The target is an RNA polymerase sigma-70 region 4 domain-containing protein from Lachnospiraceae.

Target sequence: MEKNYKYYIENSLKSEKGIVKKRLLKWGGALNMCDMRQEEINRIKRTCENTVKIYSQNFMDIEHTTVRNFEKIKNEFEKEIERLYLDIENIIKEKRIMDEYIKELIPIEQEFLYLKYRKGYDFNFVAMKMNVSRSQVFRIKDAAIDNLIEIIKNHENEIF

Starting nanobody, numbered sequentially along the chain: QVQLQESGGGLVQAGGSLRLSCAASGTSYSILTMGWYRQAPGKEREFVATILLVTTTNYADSVKGRFTISRDNAKNTVYLQMNSLKPEDTAVYYCAVEAYPRGGDDDEPTYWGQGTQVTVSS

Predicted structure:
Amino acid sequence: MEKNYKYYIENSLKSEKGIVKKRLLKWGGALNMCDMRQEEINRIKRTCENTVKIYSQNFMDIEHTTVRNFEKIKNEFEKEIERLYLDIENIIKEKRIMDEYIKELIPIEQEFLYLKYRKGYDFNFVAMKMNVSRSQVFRIKDAAIDNLIEIIKNHENEIF
Amino acid sequence: QVQLQESGGGLVQAGGSLRLSCAASGTSYSILTMGWYRQAPGKEREFVATILLVTTTNYADSVKGRFTISRDNAKNTVYLQMNSLKPEDTAVYYCAVEAYPRGGDDDEPTYWGQGTQVTVSS
């Protein structure tokens, strides 16, 4: 199931519209992706704390080697935590870039992108929330995507 | 809700140094950008420095080379090392954080500390 979903997404992103859709999916999912990384950080911290507790309670070896091995394990936990914080930093930087681009759109296009990509609603529910017909929501989507493509091209040297 | 506790302010002679600290706490929030602003008497609050999580920092031109921002993510604490202090640096320094509610649906509101006084005598 995940493999089929990834294949579908990759094929749909081969055009200019596909590239922008990928960026919108990342933009809309950015805070959830950060939450997932923070949850992993929390799990690693708990594992590290438990490891420290086990060593301190069951320490039978007074040799310097045992102390050095403990510090090595702790350092590896700290490295992984730092990598996860760097991931979050990069996700937030990209989200903030897209926030500024989306602000250049007219309000109805911004509302559509928020409902579709941030809230994750299907098109019928988006149409209901915006109080427009289903065909109107698709026209708004097409305009939003086309305008966003031009905004990105205007701001970035290497386009697509 | 995010709570901020600043410390490290005080009186110092020109050319001296101070280190400000600000610890952030909140059970339902992810702390993203942390930073410092300052307000001198009769002036508007001005930007001093920010750090996003790890490496991304920004400084006001007036403090570049003299001030260094850093943070300890394990403690959710941001530091401002202020060197080569001048009388012009005299102000109330405010800690600020941008945070979002975990599992929430929205924006990264800014939360402010109560401020700590820094006074640089000539």

All structures and changes in binding described here are computational predictions, not measurements.

The first variant combines L53S in CDR2 with R102I in CDR3, and it is predicted to bind worse than the starting design. L53 originally rests against the target's Y85, I88 and E89, while R102 only grazes the target's D35 and E39. Neither replacement holds a steady contact, and the nanobody adopts a different pose. Trading a greasy leucine for a small, polar serine is a plausible cause, though the two mutations cannot be separated here. The starting design remains the current lead.

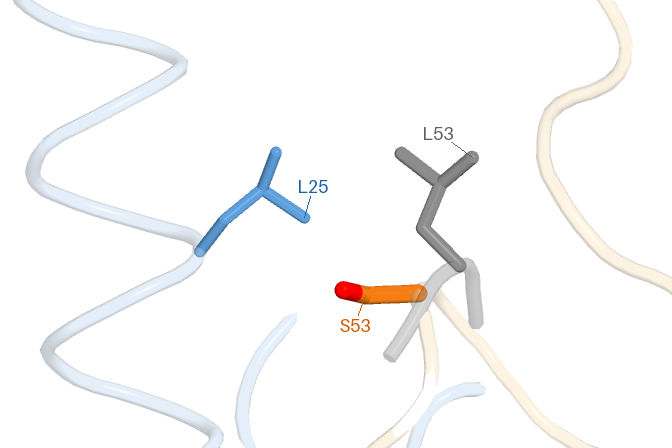
L53S near the target's L25, with the old binder overlaid on the new pose, the old side chain in gray, the new one in orange and target residues in blue. The close-ups each come from a single predicted structure, whose polar contacts are dashed; only those that persist from model to model count as bonds in the text.

With L53N and T56S, the modelled interface deteriorates sharply. No reliable pose emerges, so only the old contacts can guide us. Asparagine puts a polar amide where leucine meets the target's Y85 and I88, again suggesting that position 53 needs a hydrophobic side chain. Serine keeps the hydroxyl with which T56 hydrogen-bonds to the target's E89, so it looks like the milder change.

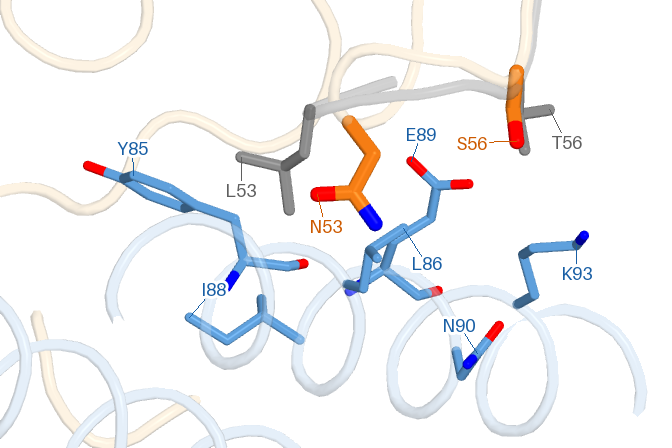
L53N and T56S overlaid on the earlier pose, beside target residues including Y85, I88, E89 and K93.

Next come Y100I and R102W, both in CDR3, and the variant is predicted to bind much worse. Its placement on the target is uncertain. Y100 lies against the target's L31 and hydrogen-bonds to D35, and isoleucine can offer no such bond. A bulky tryptophan at 102 may add to the trouble.

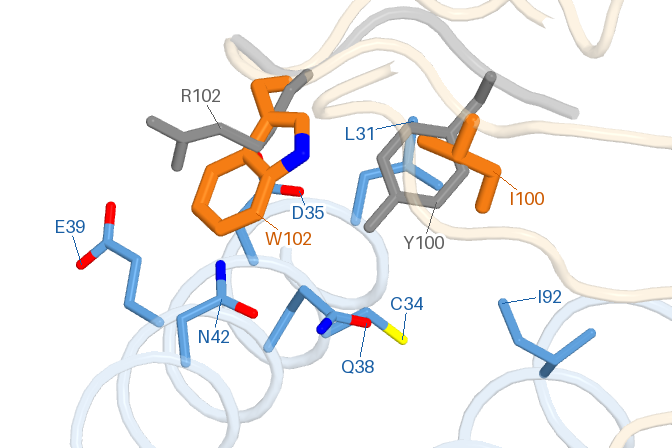
Y100I and R102W with target residues including L31, D35, Q38 and E39.

Pairing L32G in CDR1 with L52M in CDR2 also makes the modelled interface far worse, leaving no trustworthy pose. Both leucines touch the target's I92, and L52 also meets E89 and K93. Glycine removes one side chain entirely and methionine makes the other more flexible, which could loosen this hydrophobic contact.

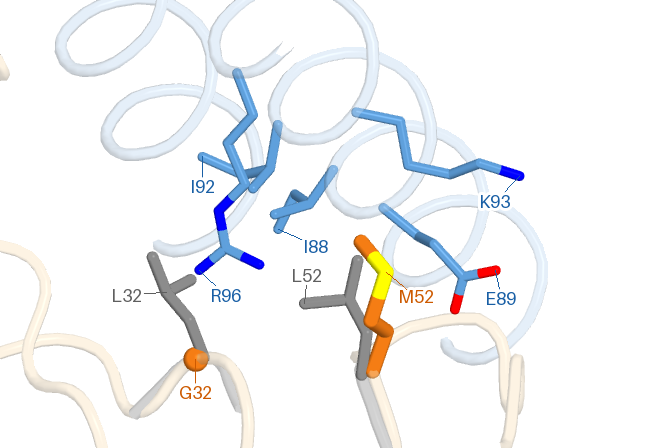
L32G and L52M overlaid on the earlier pose, near the target's E89, I92, K93 and R96.

L52F together with V54A brings a large drop in predicted binding. In the current lead, V54 sits against the target's Y85 and L86, and its backbone hydrogen-bonds to E89. Alanine would cover less of that surface, while phenylalanine needs more room beside the target's I92. Without a dependable pose, either could be responsible.

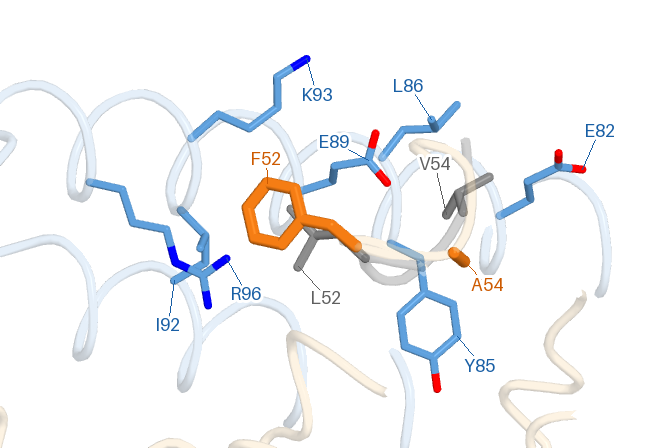
L52F and V54A overlaid on the earlier pose, with target residues including Y85, L86, E89 and I92.

The variant carrying V54T and Y100L is predicted to bind far worse, and it too fails to settle into a clear pose. Threonine has roughly valine's shape but brings a hydroxyl to the target's nonpolar L86. Leucine at 100, like isoleucine earlier, cannot hydrogen-bond to the target's D35. Each mutation may therefore mismatch the chemistry across from it.

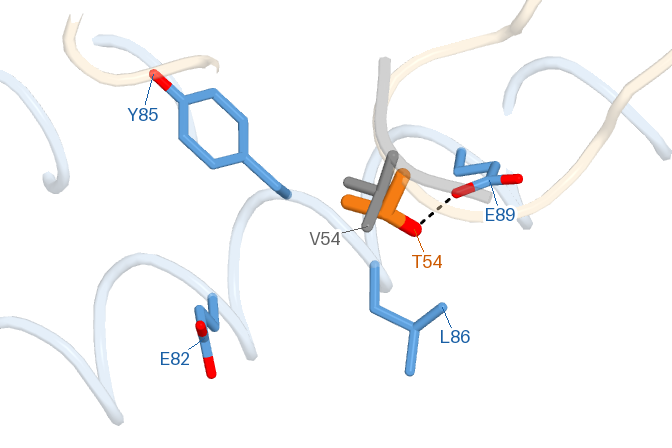
V54T beside the target's E82, Y85, L86 and E89.

With L32T and G103H, the modelled interface deteriorates. Threonine offers less hydrophobic surface to the target's I92 than leucine does. G103 hydrogen-bonds to the target's D35 through its backbone, and adding a side chain could hinder that approach. Both explanations are tentative because the pose is unresolved.

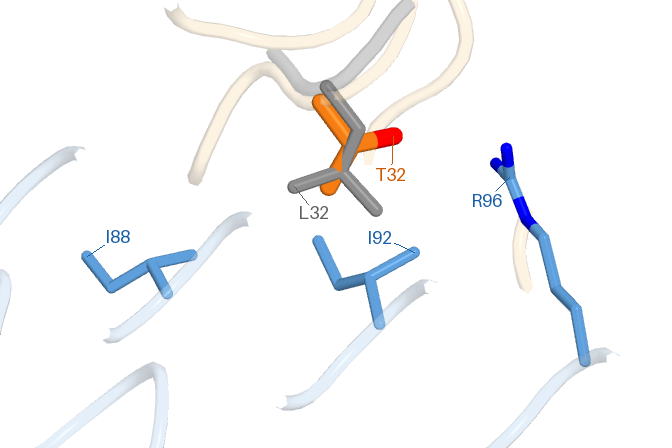
L32T near the target's I88, I92 and R96.

The next variant introduces Y100R and R102L, and it is predicted to bind better. R100 keeps tyrosine's contact with the target's L31, adds a hydrogen bond to that residue's backbone and forms a salt bridge with D35. Arginine seems well suited here, with a long stalk for packing and a positive tip for the acid. L102 settles against the target's D35 and Q38, where the old arginine made only glancing contact.

Elsewhere, the binder's L32 leaves the target's I92, T33 loses its hydrogen bond to R96, and E108 loses its salt bridge to K95. The pair is a net gain nonetheless, and both mutations enter the current lead.

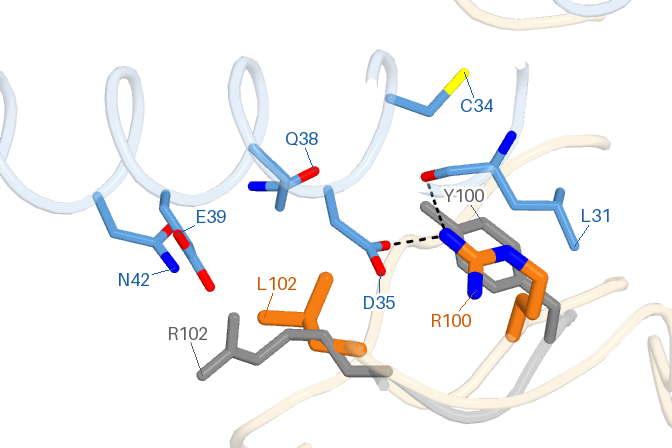
Y100R and R102L with target residues including L31, D35, Q38 and E39.

Adding V54A and G103E to this new lead makes the modelled interface deteriorate severely, with no convincing pose. Alanine trims a valine that now touches the target's E82 as well as Y85 and L86. Glutamate puts a negative charge at a position whose backbone binds the target's D35, inviting repulsion. Neither mutation is kept.

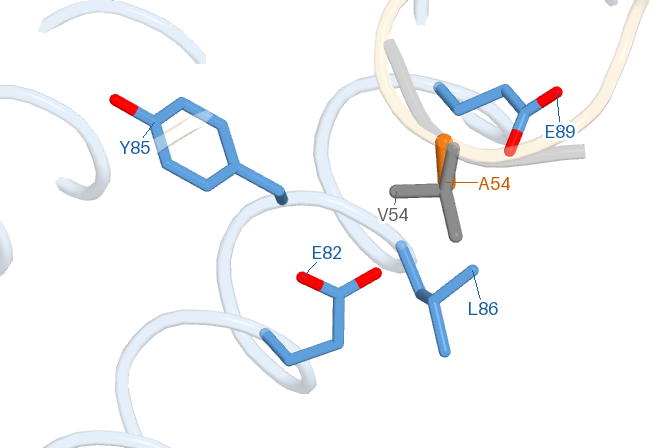
V54A beside the target's E82, Y85, L86 and E89.

T56H, a single mutation in CDR2, is predicted to bind worse. In the current lead, the T56 side chain hydrogen-bonds to the target's E89 and K93. Histidine merely leans on them, although the backbone bond to E89 survives and the binder's L53 gains one of its own. The ring may be an awkward fit between these charged residues, and threonine stays.

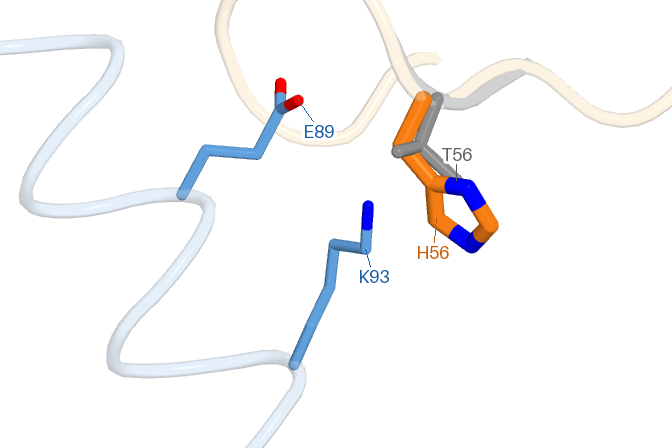
T56H next to the target's E89 and K93.

With D107Y in CDR3, the modelled interface improves. Neither the aspartate nor the tyrosine makes a lasting contact with the target, so direct contacts do not explain the gain. The changes are next door: the binder's D105 picks up a hydrogen bond to the target's Y114 and a salt bridge to R118, while D106 moves close to the target's like-charged D99. Removing one charge from this acidic stretch may let the loop rearrange to its overall benefit. D107Y joins the current lead.

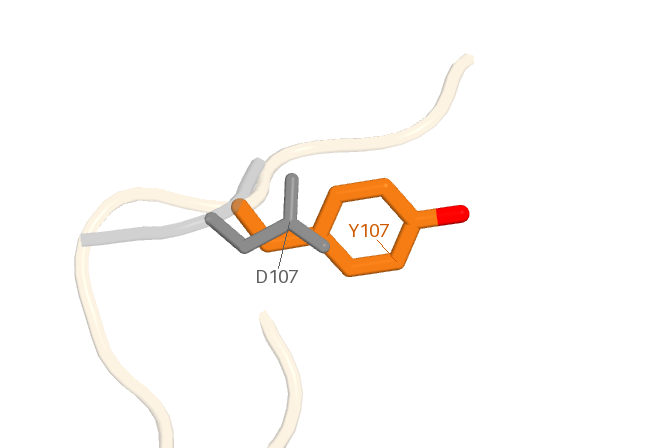
D107Y, with no target residue near enough to be drawn.

L52M now appears on its own and is predicted to bind worse. Methionine keeps leucine's contacts with the target's E89 and K93 and even reaches I92, but the binder's S30 loses a hydrogen bond to the target's Q38. That loss, or the cost of ordering a flexible side chain, may outweigh the extra packing.

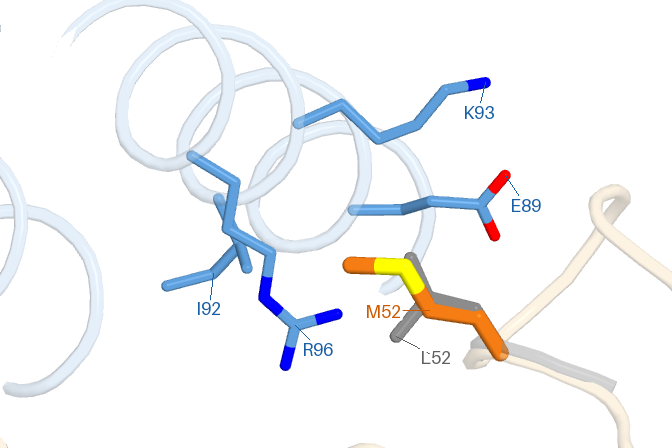
L52M among the target's E89, I92, K93 and R96.

T56I leaves the modelled interface about the same. Isoleucine preserves the backbone bond to the target's E89 and replaces threonine's side-chain hydrogen bonds with packing against E89 and K93. Nearby, the binder's L32 regains the target's I92 while L52 slips off K93. Since isoleucine loses the same bonds as histidine without the penalty, the branched shape it shares with threonine may matter more than the hydroxyl. The current lead is unchanged.

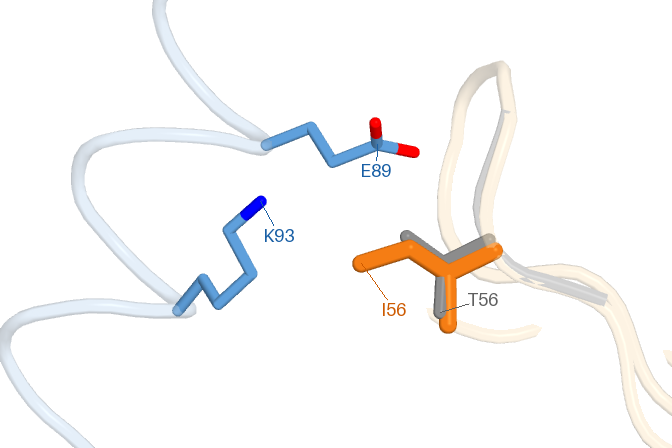
T56I next to the target's E89 and K93.

L52F, this time alone, is predicted to bind better. Leucine touches the target's E89 and K93, whereas phenylalanine also spans I92 and R96, and the binder's L32 returns to I92. A broad, rigid ring probably covers the isoleucine and the hydrocarbon stalks of its charged neighbours better than leucine or methionine can. The result also casts suspicion on V54A in the earlier pairing, although that was a different background. F52 goes into the current lead.

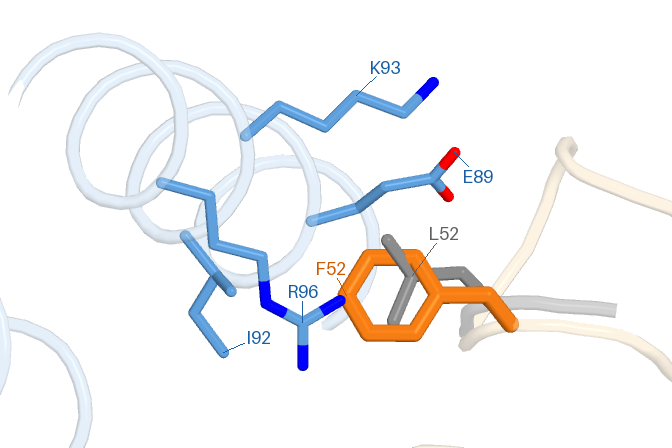
L52F among the target's E89, I92, K93 and R96.

With T55L in CDR2, predicted binding is essentially unchanged. Leucine gives up threonine's side-chain hydrogen bond to the target's E89, gains contact with L86 and retains the backbone bond to E89. The exchange appears to balance out, and the current lead keeps T55.

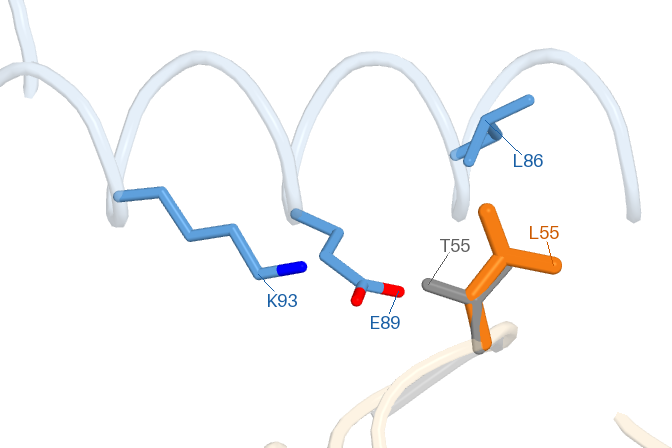
T55L near the target's L86, E89 and K93.

R100V makes the modelled interface deteriorate drastically, and no credible pose remains. Valine is short and uncharged, so it cannot reproduce arginine's salt bridge to the target's D35 and may struggle to reach L31. This isolated mutation supports what the isoleucine and leucine variants suggested: position 100 seems to need a long side chain with a polar end.

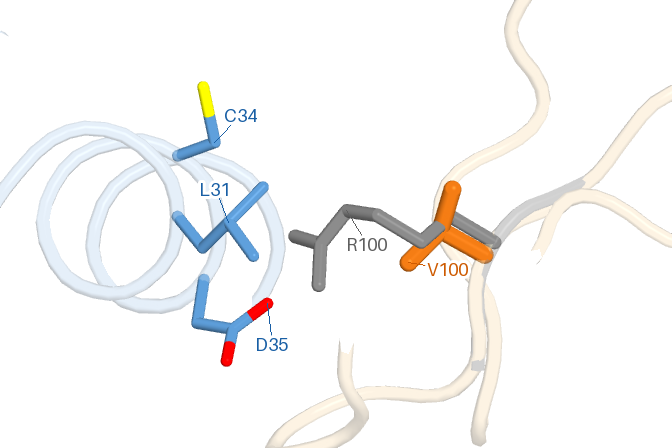
R100V with the target's L31, C34 and D35.

The best design overall carries L52F, Y100R, R102L and D107Y. It has a confidently modelled interface and is predicted to bind far better than the starting nanobody.

Final sequence: QVQLQESGGGLVQAGGSLRLSCAASGTSYSILTMGWYRQAPGKEREFVATIFLVTTTNYADSVKGRFTISRDNAKNTVYLQMNSLKPEDTAVYYCAVEARPLGGDDYEPTYWGQGTQVTVSS

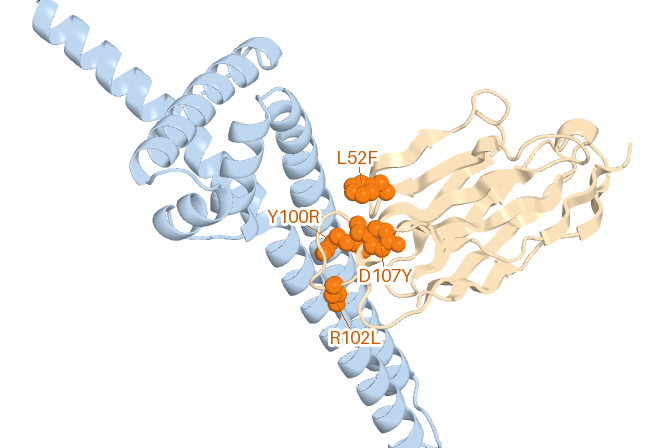
The final complex, with the target in pale blue, the binder in pale orange and the mutated side chains as orange spheres.

The predictions favor a binder that covers the target's helical face from E82 to R96 with hydrophobic side chains while hydrogen-bonding to E89. CDR2 does most of this, with an aromatic ring at 52, leucine at 53, valine at 54 and the backbone of 54 to 56 directed at E89. Position 55 accepts threonine or leucine, and 56 accepts threonine or isoleucine. The binder's L32 adds cover for the target's I92, while framework residues N73, A74 and N76 extend the interface around the target's K45, E82 and Y85.

In CDR3, the predictions favor arginine at 100 against the target's L31 and D35, accompanied by leucine at 102 and glycine at 103. The binder's acidic D105, D106 and E108 meet the target's basic K95, R96 and R118, while position 107 does better as tyrosine than as aspartate.

The clearest things to avoid are a purely aliphatic residue at 100, methionine at 52 and histidine at 56. Smaller or more polar residues at 32, 53 and 54, and added bulk at 103, also look unfavorable, though that evidence comes only from paired mutations.